Refining a nanobody against a nucleotidyl transferase domain protein

The target is a polymerase nucleotidyl transferase domain-containing protein. The site spans a helix, the loop and strand that follow it, and a few neighboring residues.

Target sequence: MKVDLTSLMAELKEGLQTLYGDRLKGLYLFGSYARHEADEESDVDVLVVLDRVDNYSQEIDRTGQMVSVLSLEHGVTISRVFATEQRWLEDQTMFFLNVREEAVPV

Starting nanobody sequence: QLQLVESGGGLVQAGGSMRLSCAASGFTSNVLMGWHRQAPGKQRELVAKIIGDVTSYDDSVKGRFTISRDNTKNTVYLQMNSLKVEDTAVYYCAAAKQGGDGAILYWGQGTQVTVSS

All structures and binding effects here are computed, so experiments might show something different. Numbering is sequential along each chain, rather than by an antibody scheme. Every replacement is made in the working design, meaning the best nanobody so far.

Design 1. Q: Binder Leu32 in CDR1 rests on target Ser68 and Val69, while Lys49 in CDR2 touches target Leu72 and forms a salt bridge with Glu73. Would p.Leu32Gly with p.Lys49Val likely compromise the binder's hold?

A: Unlikely; the predicted hold stays about the same, and neither is kept. Val49 still touches target Leu72 and Glu73, and a new hydrogen bond from binder Ser56 to Glu73 may help offset the lost salt bridge.

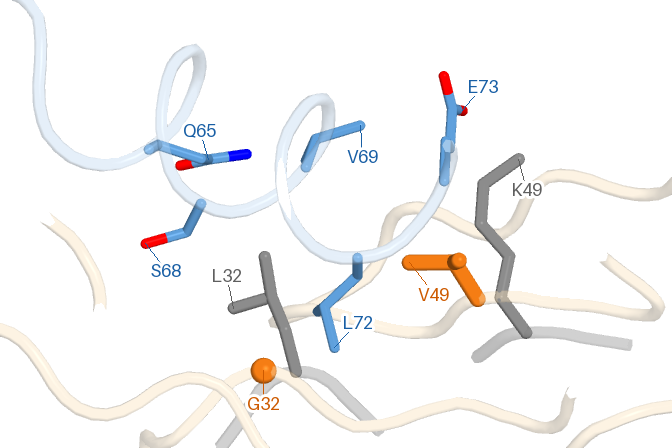
Replacements p.Leu32Gly and p.Lys49Val near target Ser68, Val69, Leu72 and Glu73, with old side chains gray, new ones orange and target residues blue. Throughout, dashed lines are the polar contacts of just the one model drawn; the discussion ignores those that don't recur across predictions.

Design 2. Q: Binder Asp101 in CDR3 hydrogen-bonds through its backbone to target Arg80. Would p.Asp101Tyr be worth keeping for binding purposes?

A: Not especially; predicted binding barely changes, so Asp101 stays. Tyrosine makes the same backbone bonds, which probably explains the tolerance.

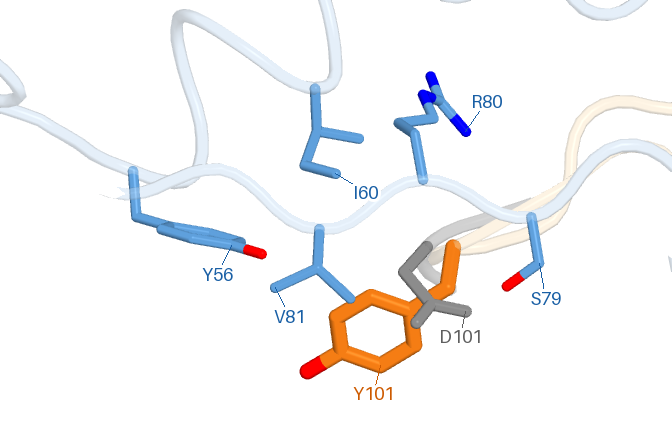
Replacement p.Asp101Tyr near target Tyr56 and Arg80.

Design 3. Q: In CDR3, Ala96 and Ala103 both touch target Ser68, and Ala103 pairs backbones with target Ile78. Does p.Ala96Asp with p.Ala103Lys disrupt association?

A: Yes, predicted association is severely disrupted, and both are discarded. No reliable binding arrangement emerges. These snug positions may lack room for charged groups, though either replacement could be responsible.

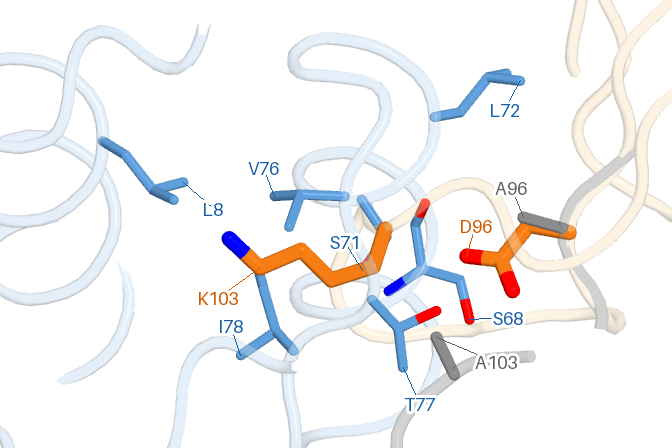
Replacements p.Ala96Asp and p.Ala103Lys, overlaid on the earlier pose near target Ser68 and Ile78.

Design 4. Q: Binder Asp101 has its backbone bonds to target Arg80, while binder Ile104 makes no steady contact. With p.Asp101Gly and p.Ile104Val, would the complex be more or less stable?

A: More stable, as modelled, and this becomes the working design. Gly101 only grazes target Arg80, as Val104 does target Thr77. Binder Leu105 gains a backbone hydrogen bond to Thr77, but the contacts do not clearly explain the improvement.

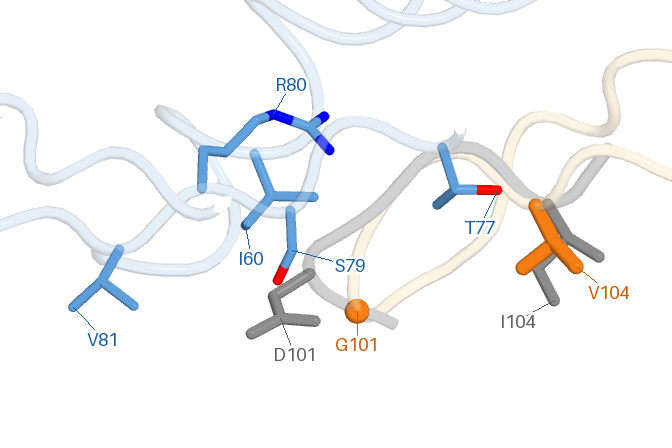
Replacements p.Asp101Gly and p.Ile104Val near target Thr77 and Arg80.

Design 5. Q: Binder Leu32 lies against target Ser68 and Val69. Would p.Leu32Pro likely loosen the hold?

A: Unlikely; the computed hold is much the same, and leucine stays. Proline keeps only the Val69 contact, suggesting, as glycine does, that leucine is dispensable here.

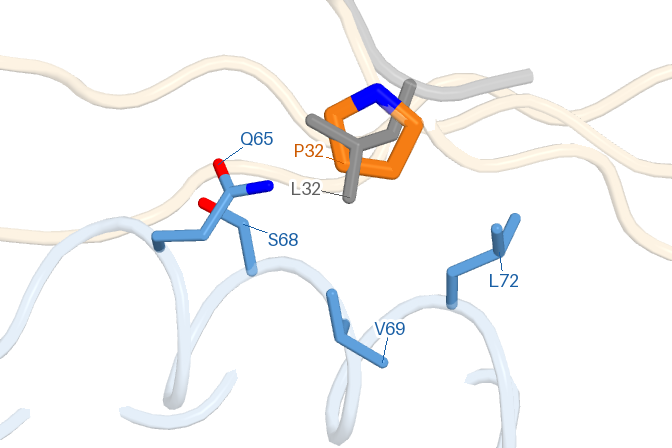
Replacement p.Leu32Pro near target Ser68 and Val69.

Design 6. Q: Binder Leu32 meets target Ser68 and Val69, and nearby Gly34 just brushes target Leu72. Would p.Leu32Arg with p.Gly34Leu be worth keeping?

A: No, predicted binding declines sharply. The binder can no longer be placed with confidence, perhaps because the added bulk crowds the target helix.

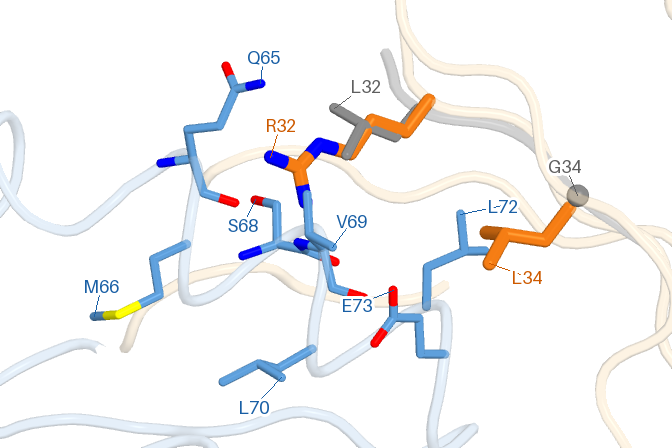
Replacements p.Leu32Arg and p.Gly34Leu, overlaid on the earlier pose near target Val69 and Leu72.

Design 7. Q: Binder Gly101 and Gly102 make only glancing contact with target Arg80. Does p.Gly101Asn with p.Gly102Arg disrupt association?

A: No, predicted association is strongly promoted, and both enter the working design. Asn101 hydrogen-bonds to target Tyr56 and restores the backbone bonds to Arg80. Arg102 forms a salt bridge with target Asp43 and lies against Thr77. Binder Gln98 also gains a hydrogen bond to target Arg80, and Ala103 gains backbone bonds to target Ser71 and Ile78. Together, the new polar side chains probably anchor CDR3 along the target strand.

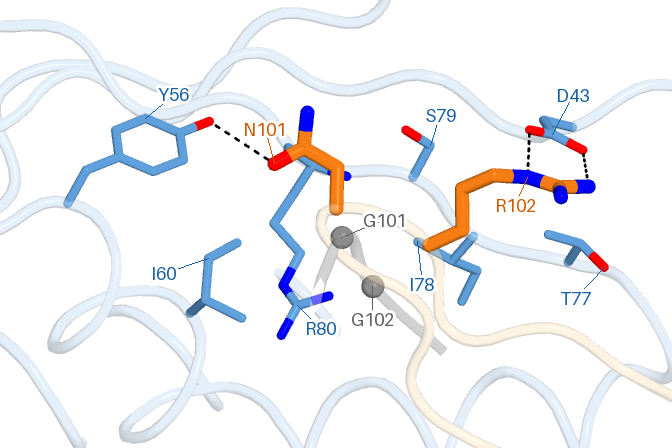
Replacements p.Gly101Asn and p.Gly102Arg near target Asp43, Tyr56 and Arg80.

Design 8. Q: Binder Ala96 touches target Ser68. If p.Ala96Val went in, would the complex be more or less stable?

A: More stable by prediction, so valine joins the working design. It reaches target Ser68, Ser71 and Leu72, and binder Gln98 gains a hydrogen bond to the backbone of target Gly64. A slightly larger nonpolar side chain seems to fill spare room against the helix.

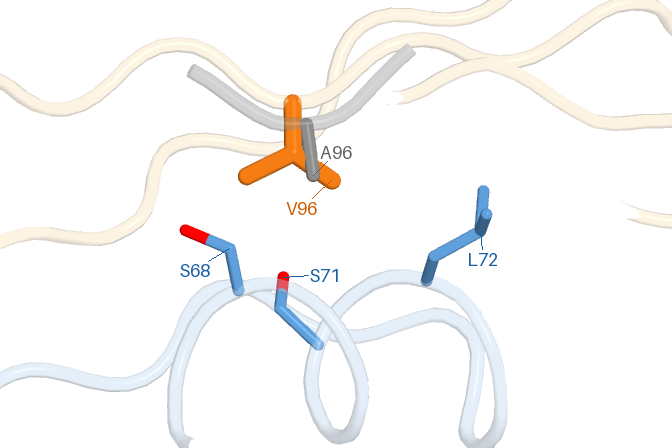
Replacement p.Ala96Val near target Ser68, Ser71 and Leu72.

Design 9. Q: Binder Asn101 bonds to target Tyr56 and Arg80, while Val104 grazes target Thr77. Would p.Asn101Tyr with p.Val104Gln likely compromise the hold?

A: Yes, the predicted hold weakens, and neither is kept. Tyr101 retains the backbone bonds and touches target Ser79, while Gln104 settles against Thr77. Losing the Tyr56 hydrogen bond plausibly outweighs this packing.

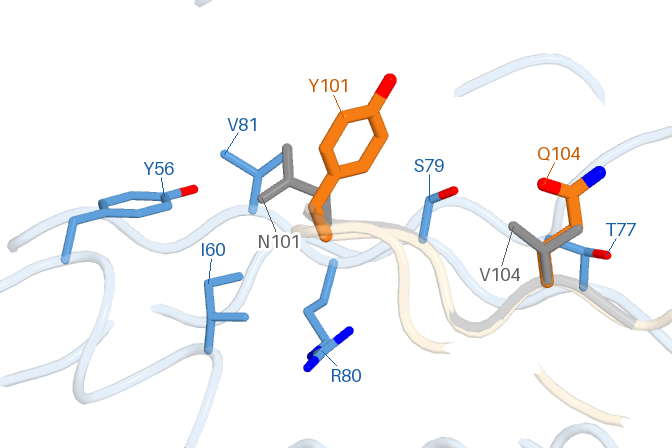
Replacements p.Asn101Tyr and p.Val104Gln near target Tyr56, Thr77 and Ser79.

Design 10. Q: Binder Gln98 hydrogen-bonds to target Gly64, Ser68 and Arg80, and Asn101 to target Tyr56 and Arg80. Would p.Gln98Glu with p.Asn101Trp be worth adopting?

A: No, predicted binding declines. Glu98 gains a salt bridge with Arg80 and Trp101 touches target Ser79, but the bonds to Gly64 and Tyr56 disappear. Either loss may matter; unlike glutamine's amide, a carboxylate cannot donate a hydrogen bond to a backbone carbonyl.

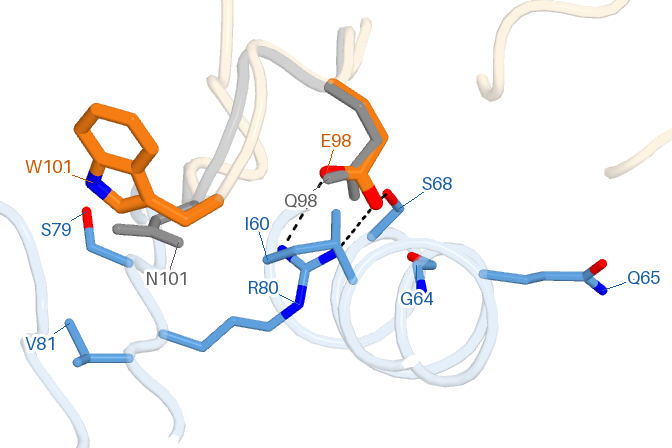
Replacements p.Gln98Glu and p.Asn101Trp near target Gly64, Ser79 and Arg80.

Design 11. Q: Binder Ile51 in CDR2 skims target Gln65, and Val104 skims target Thr77. Does p.Ile51Val with p.Val104His disrupt association?

A: No, modelled association is essentially unaffected, and the working design stands. Val51 meets target Val69 and His104 scarcely reaches Thr77, suggesting that both side chains are peripheral.

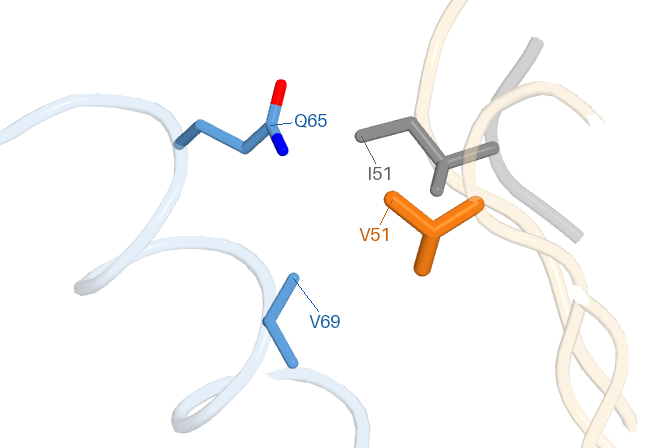
Replacement p.Ile51Val near target Gln65 and Val69.

Design 12. Q: Binder Ala94, at the base of CDR3, brushes target Leu72, while Arg102 engages target Asp43 and Thr77. Would p.Ala94Met with p.Arg102Ser make the complex more or less stable?

A: Less stable, as computed, so both are dropped. Met94 presses against Leu72 and Ser102 hydrogen-bonds to target Ser79. These contacts may not repay the lost Asp43 salt bridge, and methionine could carry its own cost.

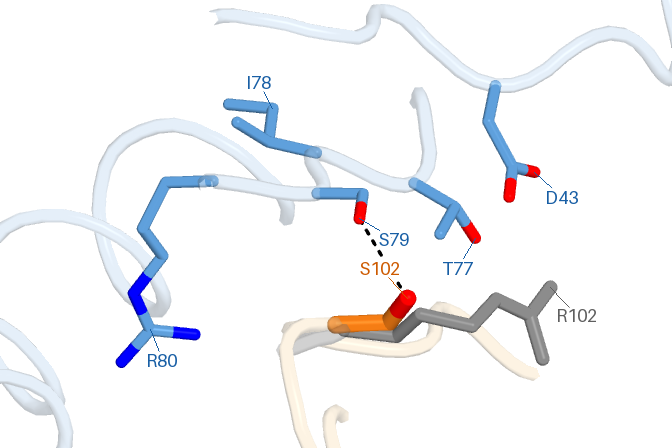
Replacement p.Arg102Ser near target Asp43, Thr77 and Ser79.

Design 13. Q: Binder Ala94 lightly touches target Leu72, as Gly100 does target Ile60 and Arg80. Would p.Ala94Met with p.Gly100Arg likely compromise the hold?

A: Yes, the predicted hold weakens greatly, and neither is kept. Met94 contacts target Leu72 and Gly75, Arg100 hardly reaches Ile60, and binder Gln98 loses target Gly64. Added bulk or the loss of glycine's flexibility may distort CDR3.

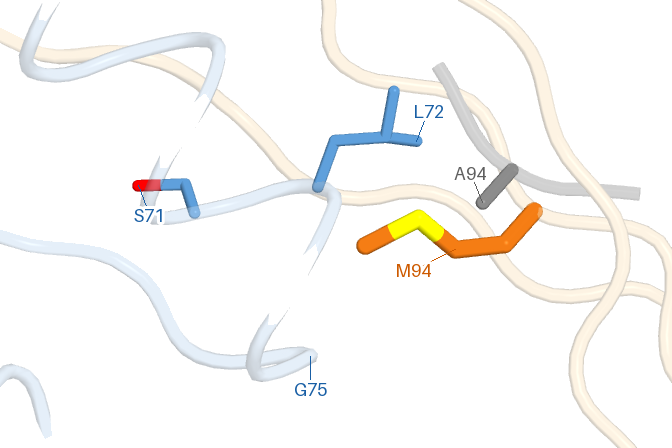
Replacement p.Ala94Met near target Leu72 and Gly75.

Design 14. Q: Binder Gly34 and Val104 graze target Leu72 and Thr77, respectively. Would p.Gly34Pro with p.Val104Pro be worth keeping?

A: No, expected binding falls steeply. Pro34 meets Leu72 and Pro104 still grazes Thr77, but binder Leu32 loses target Ser68 and Val69, and Lys49 loses target Leu72. Either rigid ring may strain the backbone or shift the binder on the helix.

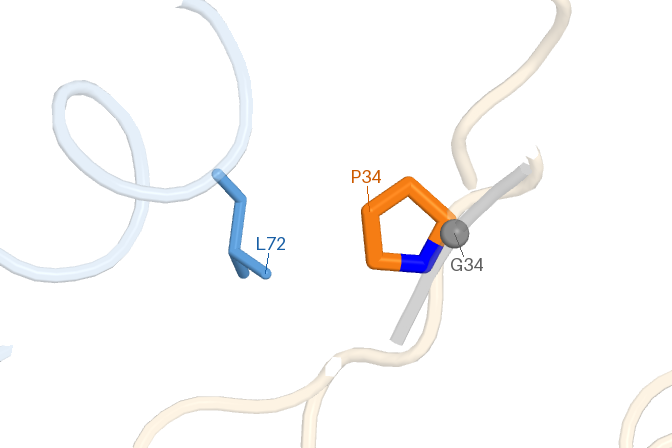
Replacement p.Gly34Pro near target Leu72.

Design 15. Q: Binder Val96 sits against target Ser68, Ser71 and Leu72, while Arg102 engages target Asp43 and Thr77. Does p.Val96Ala with p.Arg102Gly disrupt association?

A: Yes, predicted association is heavily disrupted, and the working design stands. Ala96 retains only Ser68, the salt bridge vanishes, and binder Asn101 loses its bond to target Tyr56. Besides the cost of removing valine, this suggests that Arg102 helps position its neighbor.

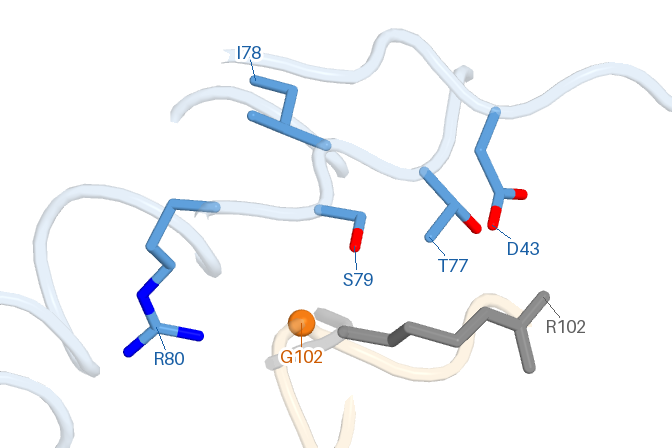
Replacement p.Arg102Gly near target Asp43 and Thr77.

Design 16. Q: Binder Gly34 and Ala94 both lie just within reach of target Leu72. With p.Gly34Ile and p.Ala94Asp, would the complex be more or less stable?

A: Far less stable by prediction, so neither is adopted. No dependable bound structure emerges. Crowding at position 34 or a buried charge beside the leucine could be responsible.

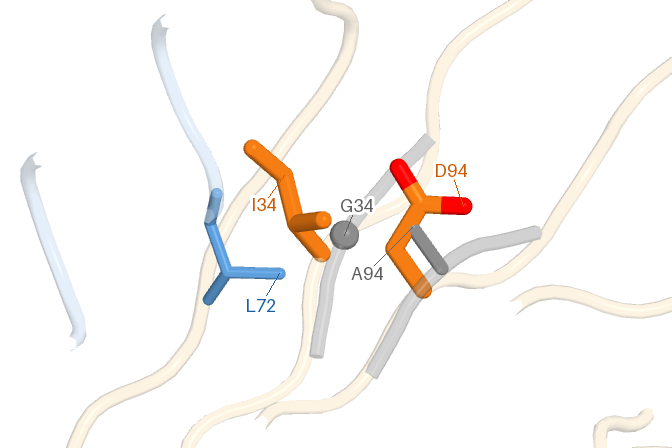
Replacements p.Gly34Ile and p.Ala94Asp near target Leu72.

The best overall is design 8, with a confidently modelled interface and far better predicted binding than the start. It carries p.Ala96Val, p.Asp101Asn, p.Gly102Arg and p.Ile104Val.

Final sequence: QLQLVESGGGLVQAGGSMRLSCAASGFTSNVLMGWHRQAPGKQRELVAKIIGDVTSYDDSVKGRFTISRDNTKNTVYLQMNSLKVEDTAVYYCAAVKQGGNRAVLYWGQGTQVTVSS

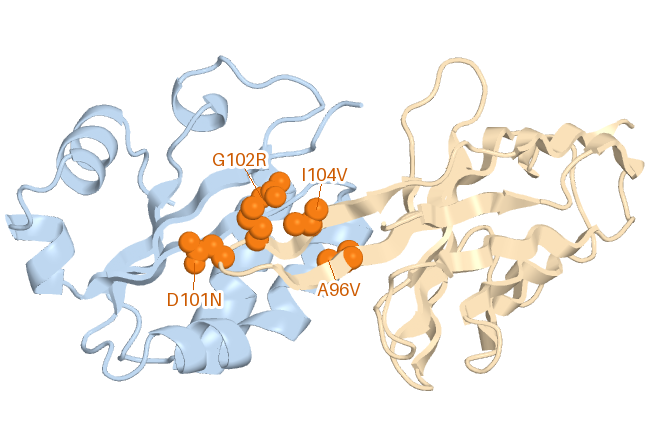
The final complex, with the target pale blue, the binder pale orange and side chains that differ from the start as orange spheres.

The predictions favor a binder whose CDR3 grips both helix and strand. That means a compact nonpolar valine at 96, amides at 98 and 101 to reach target Gly64 and Tyr56, and a positive arginine at 102 facing target Asp43. Backbone bonds from binder 101, 103 and 105 secure the stretch from target Thr77 to Arg80, while unchanged framework residues support the interface around target Leu72 to Gly75.

Binder positions 32, 49, 51 and 104 tolerate some variety. Although the evidence comes from paired replacements, the predictions favor keeping 34, 94, 100 and 103 small, and avoiding charge at 94, 96 and 103, aromatics in place of Asn101, and prolines at 34 and 104.